How does a binder grip a surface where acidic side chains and tyrosines line a set of strands, flanked by loops of mixed polarity? Any polar group it buries gives up water and needs a new partner. That is the problem posed by this site on an OmpA family protein from Burkholderiaceae.

Target: MLSTQIAFACVPSRNVDIYFAFDSAEISAAEFRRLADWALEQRKNYPNQQAIYLDGYAEEVESAPRALASRRASEVERLLVQLRFNSIPMETSAAVYRTGNVSNGKRVEVSLLPACPNDCCR

Starting nanobody: QVQLVESGGGSVQAGGSLRLSCAASGSISSLHIMGWFRQAPGKEREGVAALKVRSGRTYYANSVKGRFTVSLDNAKNTVYLQMNSLKPEDTALYYCAAREDTTIEPPPFEDMDYWGQGTQVTVSA

Here is the predicted structure of the unmutated complex.
């Protein structure tokens, strides 16, 4: 199943970054609350949603960082399902930050892409 | 093969604006990241702004946040860089770049697969 369709991008995705402790894929209570609060606010503001992308990251110095990145993305996916976002397509990826433009690469970058019709498609 | 063609460079006074365009052609369905880099004389090339094609998520160098905006027109396969509140330190050769989807995805400004030839932006005091 290949998606070759690029949807209208009328507004950048809505984004939040969820952070993890070194060598861990466990989401803290504080980060879970941040994710939950953010996600429910996005549902209120953008009831028509096309996709959620979960890009998991680890830093190069972490143990088995590609696998860790994958587990981080999966944990965020699991929590979004618990928050009833399972009706929206969710896609995960995993990568390793080597040296970079980010101060903390122990994270999942969550991107919620609004669908038309909504206020960004006018 | 992907070809990237920049346009829109020129000279402007400080405080002015310019809009750069980068038209992509060829086998572009595999592109995952598109963006802009710049290189001033005597300096290393640095990432300026980039976006993920699939989601539209954007990334900016700290020196340009709030002043520059990257965007994509999917119908024209063209990425834009709107540059506002230009400063003399923005003077550089600006390059469009693109990266294909990979199994190991580097940070947004690393390991670009395709590069344009560059367009000059000159900002005078």
């Amino acid at each position: 199943m290949l998606s070759t369709q690029i949807a209208f991008a009328c507004v950048p995705s809505r984004n939040v970054d969820i952070y993890f402790a070194f060598d861990s894929a466990e989401i803290s209570a504080a980060e879970f609350r941040r994710l939950a609060d953010w996600a429910l606010e996005q549902r209120k503001n953008y009831p028509n949603q096309q996709a959620i992308y979960l890009d998991g990251y680890a830093e190069e110095v972490e143990s088995a960082p590609r696998a860790l990145a994958s587990r981080r993305a999966s944990e965020v996916e699991r929590l979004l399902v618990q928050l009833r976002f399972n009706s929206i397509p969710m896609e995960t990826s995993a990568a390793v930050y080597r040296t970079g433009n980010v101060s903390n690469g122990k994270r999942v970058e969550v991107s919620l892409l609004p669908a038309c019709p909504n206020d960004c498609c006018r | 093969q992907v070809q990237l063609v920049e346009s829109g460079g020129g000279s402007v006074q400080a405080g002015g604006s310019l809009r750069l365009s980068c038209a992509a052609s060829g086998s572009i369905s595999s592109l995952h990241i598109m963006g802009w880099f710049r290189q001033a004389p005597g300096k290393e090339r640095e990432g300026v702004a980039a976006l993920k094609v699939r989601s539209g998520r954007t990334y900016y160098a700290n020196s340009v946040k709030g002043r520059f905006t990257v965007s994509l027109d999917n119908a024209k396969n063209t990425v834009y860089l709107q540059m506002n509140s230009l400063k003399p330190e923005d003077t550089a050769l600006y390059y469009c770049a693109a990266r294909e989807d990979t199994t190991i995805e580097p940070p947004p400004f690393e390991d670009m697969d395709y590069w344009g030839q560059g367009t000059q932006v000159t900002v005078s005091a």

All structures and outcomes here come from computation, not experiment. Numbering runs sequentially along each chain, without an antibody scheme. Target residues are marked as such; all others are the binder's. The incumbent is the best design so far.

## Round 1: P107E, E110D

In CDR3, P107 grazes target R98, and E110 forms a salt bridge with it. Relative to the start, would P107E with E110D raise or lower binding?

Prediction: Raise it greatly, most likely. This becomes the incumbent.

D110 keeps the bridge. E107 lies against target Y97, N101 and V102, hydrogen bonding to target Y97, S103 and the backbone of V102 and S103. Glutamate's ability to accept these bonds probably helps, though neither mutation is tested alone.

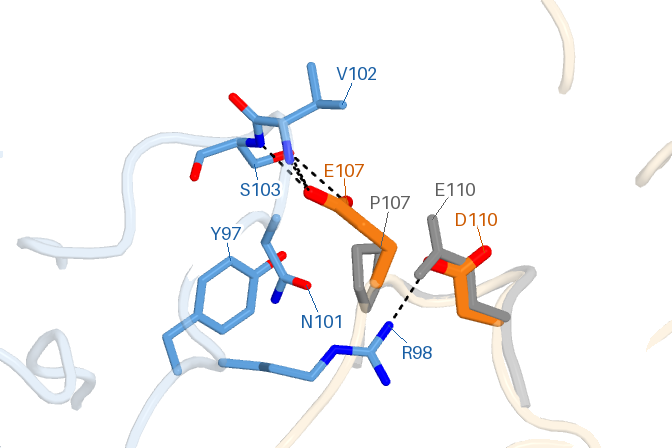
P107E and E110D, old binder overlaid on the new pose, with old side chains gray, new ones orange and target Y97, R98 and N101–S103 blue. Only one of the repeated predictions is pictured each time, with dashes for its possible hydrogen bonds; the text follows the consensus of the predictions, so the two can differ.

## Round 2: T103F, P106T

In CDR3, T103 brushes target V96, and P106 skims target Y97, R98 and N101. How does the T103F, P106T variant fare against the incumbent?

Prediction: About equally. The incumbent stays.

F103 meets target R66 and pairs backbones with target V96, while T106 remains peripheral. Losses elsewhere, including D110's salt bridge, may cancel the gains.

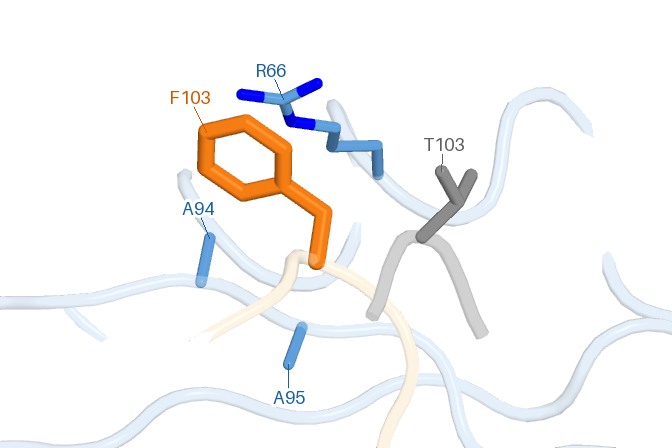
T103F with target R66, A94 and A95.

## Round 3: V53R, E107H

V53 in CDR2 has no lasting contact, while E107 bonds to target Y97, V102 and S103. True or false: V53R with E107H would cost some binding.

Prediction: True, much is lost. Neither is kept.

R53 finds no partner, H107 only grazes target N101 and V102, and the pose shifts. Histidine probably cannot reproduce the carboxylate's hydrogen bonds.

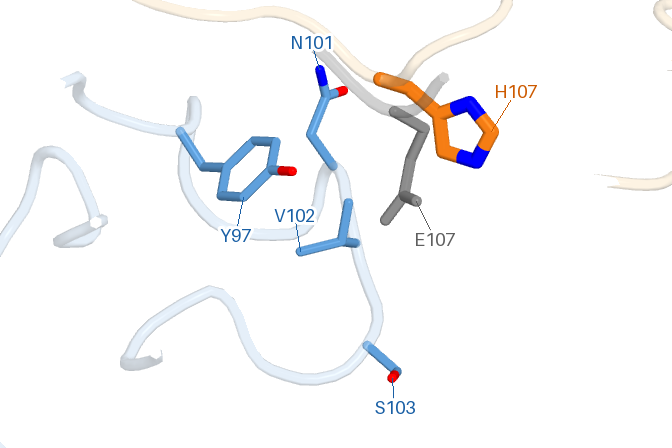
E107H with target Y97, N101, V102 and S103.

## Round 4: L31F, S55A, D101Y

S55 in CDR2 rests against target Y53; L31 in CDR1 and D101 in CDR3 lack stable contacts. Do L31F, S55A and D101Y weaken or strengthen binding?

Prediction: They strengthen it. All three carry forward.

A55 still meets target Y53 and adds a backbone hydrogen bond to target S13, while T103 pairs backbones with target V96. A methyl may suit the aromatic neighbour, but F31 and Y101, still without partners, could contribute indirectly.

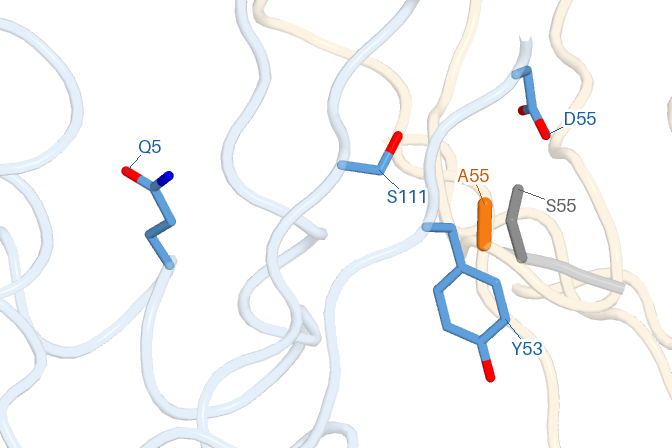
S55A with target Q5, Y53, D55 and S111.

## Round 5: R57L, Y59W

In CDR2, R57 forms salt bridges with target D17 and E109, and Y59 lightly touches the latter. Would R57L with Y59W be expected to raise or lower binding?

Prediction: Lower it sharply. The incumbent stands.

The variant cannot be placed reliably, so its contacts are unknown. Removing a positive charge from beside these acids is a plausible cause.

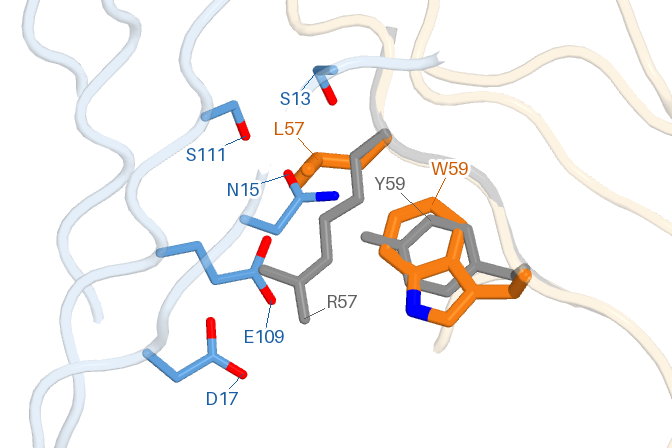
R57L and Y59W overlaid on the earlier pose, with target N15, D17 and E109.

## Round 6: R57G, E105G, D110E

R57 bridges those same acids. E105 in CDR3 hydrogen bonds to target Y57 and pairs backbones with target V96 and R98; D110 bridges to target R98. How does the R57G, E105G, D110E variant fare?

Prediction: Far worse. It is dropped.

Again, no dependable pose emerges. The glycines remove interacting side chains and may loosen both loops, though the blame cannot be divided.

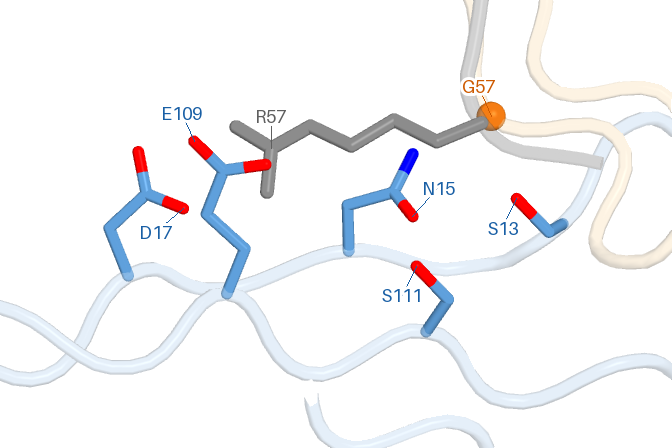
R57G with target S13, N15, D17 and E109.

## Round 7: P106S, D110Q

P106 sits loosely beside target R98, the salt-bridge partner of D110. True or false: P106S with D110Q would cost some binding.

Prediction: False; binding is about retained. The incumbent remains.

Q110 loses contact, but S106 hydrogen bonds to target R98, and neighbouring contacts rearrange. Either the bridge is dispensable or the new contacts compensate.

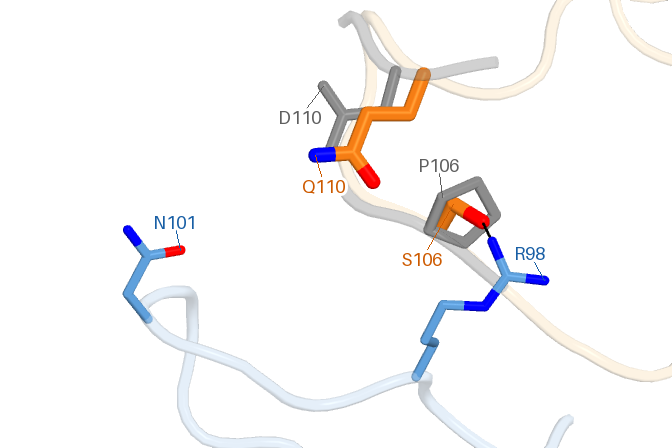
P106S and D110Q with target R98 and N101.

## Round 8: R54K, T58A

In CDR2, R54 leans on target Y53 and bridges to target E91, while T58 grazes target P12. Does R54K with T58A weaken or strengthen binding?

Prediction: It strengthens binding. Both join the incumbent.

K54 preserves arginine's contacts, and A58 settles against target P12. A small nonpolar side chain may fit the proline ring better, although either mutation could be responsible.

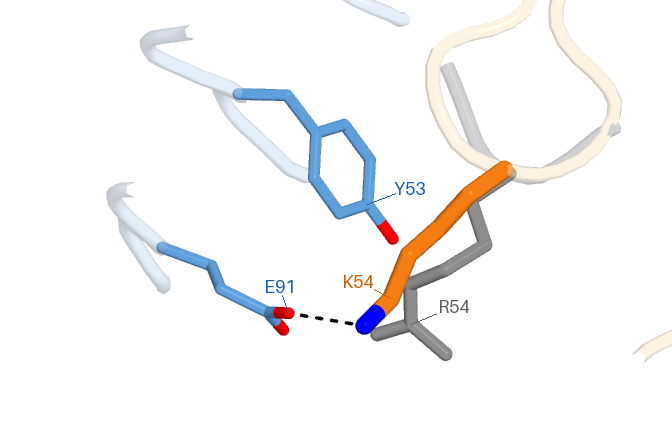
R54K with target Y53 and E91.

## Round 9: L51M, A58E, P106D

L51 and A58 in CDR2 contact target V11 and P12 respectively; P106 skims target Y97, R98 and N101. Would L51M, A58E and P106D raise or lower binding?

Prediction: Lower it greatly, most likely. None is kept.

There is no trustworthy pose to explain this. One possibility is that a charge at 58 suits the nonpolar patch poorly.

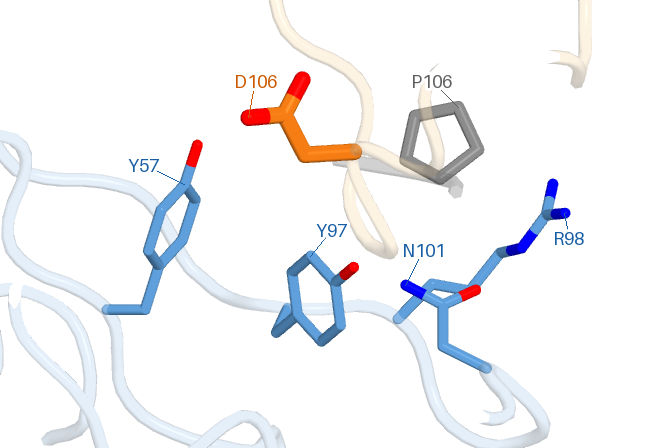
P106D overlaid on the earlier pose, with target Y57, Y97, R98 and N101.

## Round 10: K52H, G56R, D110H

In CDR2, K52 bridges target D55 and E109 and hydrogen bonds to target Y57, while G56 pairs backbones with target S13. D110 bridges to target R98. How does the K52H, G56R, D110H variant fare?

Prediction: Much worse. The incumbent holds.

H52 scarcely reaches target D55, and H110 disengages. R56 keeps the backbone pairing and touches target P12 and L113. Histidine, shorter and mostly neutral, probably cannot replace lysine between the acids.

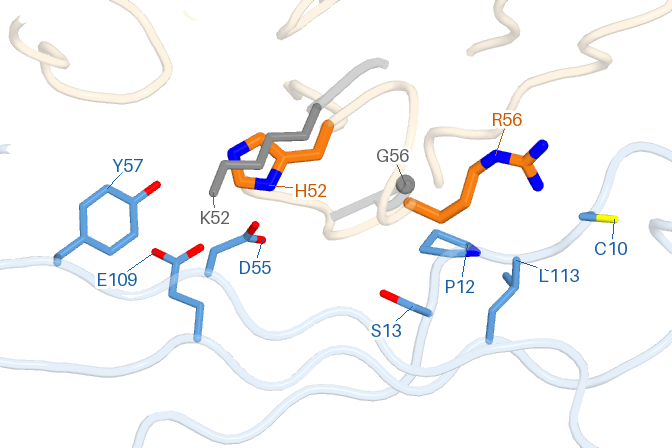
G56R and K52H with target P12, S13, D55, Y57 and E109.

## Round 11: G56S, E105Y, D110Y

G56 pairs backbones with target S13, as E105 does with target V96 and R98; D110 bridges to that arginine. True or false: G56S, E105Y and D110Y would cost some binding.

Prediction: True, and the loss is large. All are discarded.

S56, Y105 and Y110 lie against target P12, R98 and N101 respectively, but those backbone pairings and the bridge disappear. Added surface contact seems a poor substitute for aligned hydrogen bonds.

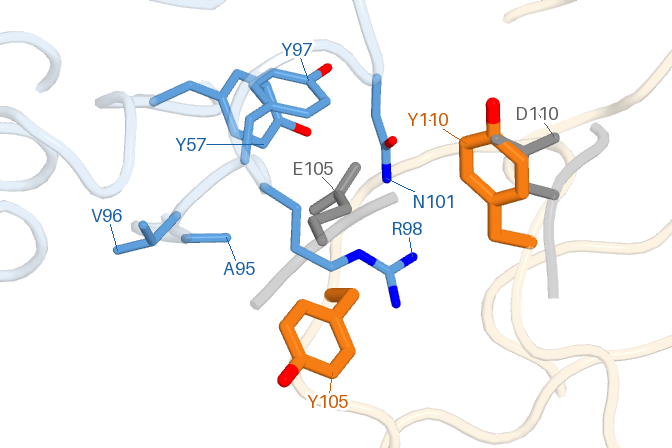
E105Y and D110Y with target Y57, V96, R98 and N101.

## Round 12: A55T, I104F

A55 touches target Y53, and I104 in CDR3 nestles among target E60, V96 and R98. Does A55T with I104F weaken or strengthen binding?

Prediction: It weakens binding severely. The incumbent stays.

T55 retains alanine's contacts, but F104 keeps only target V96, and E105 and E107 lose hydrogen bonds. Extra bulk at either position may unsettle the fit.

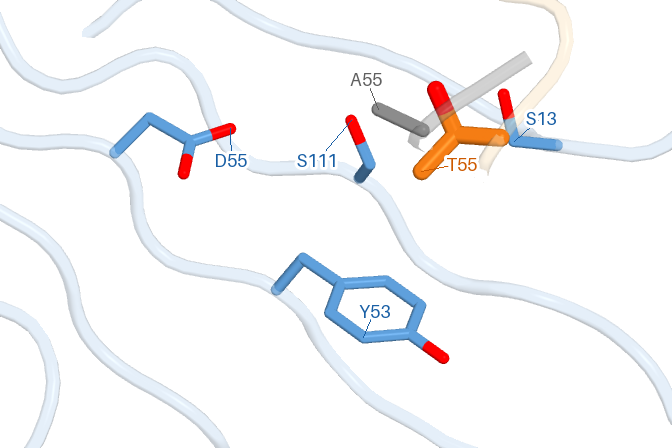
A55T with target S13, Y53, D55 and S111.

## Round 13: K54I, E107F

K54 meets target Y53 and E91, while E107 hydrogen bonds to target Y97 and N101–S103. Would K54I with E107F raise or lower binding?

Prediction: Lower it substantially. Neither carries forward.

I54 still touches target Y53 but loses the salt bridge. F107 covers target Y97, N101 and V102 without hydrogen bonding. Hydrophobic contact apparently cannot repay the lost polar interactions.

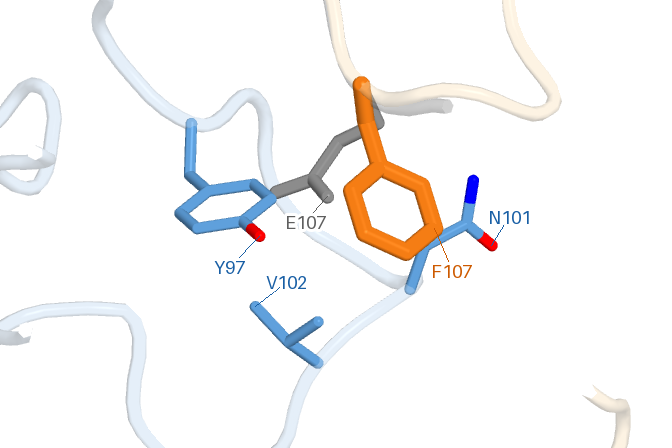
E107F, old binder overlaid on the new pose, with target Y97, N101 and V102.

## Round 14: G56H, R57Y, I104V

G56 pairs with target S13, R57 bridges target D17 and E109, and I104 contacts target E60, V96 and R98. How does the G56H, R57Y, I104V variant fare?

Prediction: Far worse. It is set aside.

H56 reaches target L113 but loses the backbone-to-backbone pairing, and V104 releases target V96. The binder's Y57 hydrogen bonds to target D17 but forms no salt bridges. Lost charge is a likely contributor, as with leucine and glycine here.

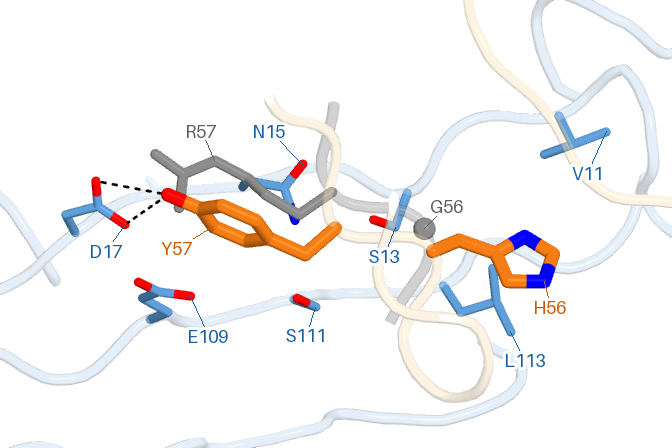
R57Y and G56H with target S13, N15, D17, E109 and L113.

## Round 15: L51Q, A55V

L51 rests on target V11, and A55 on target Y53. True or false: L51Q with A55V would cost some binding.

Prediction: True, a great deal. The incumbent is unchanged.

Q51 trades target V11 for P12, V55 adds contact with target S111, and distant E107 loses hydrogen bonds. Lost hydrophobic contact, or crowding by a branched residue at 55, may nudge the interface.

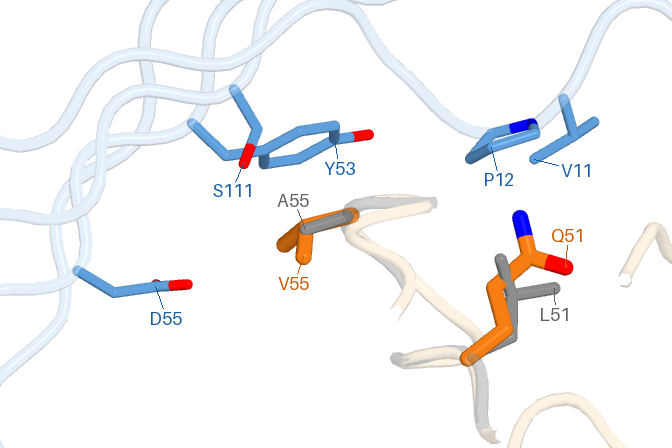
A55V and L51Q with target V11, P12, Y53 and S111.

## What this target wants

The best design comes from round 8 and is predicted to bind far better than the start, with a confidently modelled interface. It carries L31F, R54K, S55A, T58A, D101Y, P107E and E110D.

Final nanobody: QVQLVESGGGSVQAGGSLRLSCAASGSISSFHIMGWFRQAPGKEREGVAALKVKAGRAYYANSVKGRFTVSLDNAKNTVYLQMNSLKPEDTALYYCAAREYTTIEPEPFDDMDYWGQGTQVTVSA

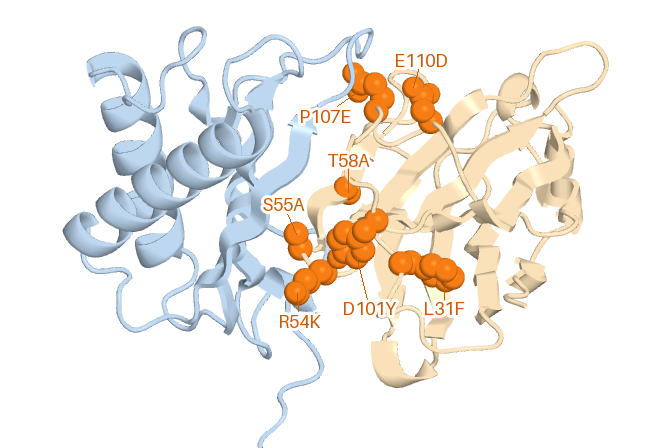
The final complex, target pale blue and binder pale orange, with side chains that differ from the start as orange spheres.

Because mutations come in groups, each position's preference is an inference. In CDR2, the predictions favor positive charges facing acids: K52 at target D55 and E109, K54 at target E91, and R57 at target D17 and E109. Around them, they favor small A55, G56 and A58, with nonpolar L51 against target V11.

In CDR3, they favor isoleucine at 104, glutamate at 105 beside target Y57 with its backbone paired to target V96 and R98, and glutamate at 107 bonding to target Y97 and N101–S103. D110 and D111 complement target R98, although 110, like 103 and 106, tolerates some change.

The predictions argue against neutralizing CDR2's positive charges, enlarging its small residues, or placing aromatic rings at 104, 105 or 107.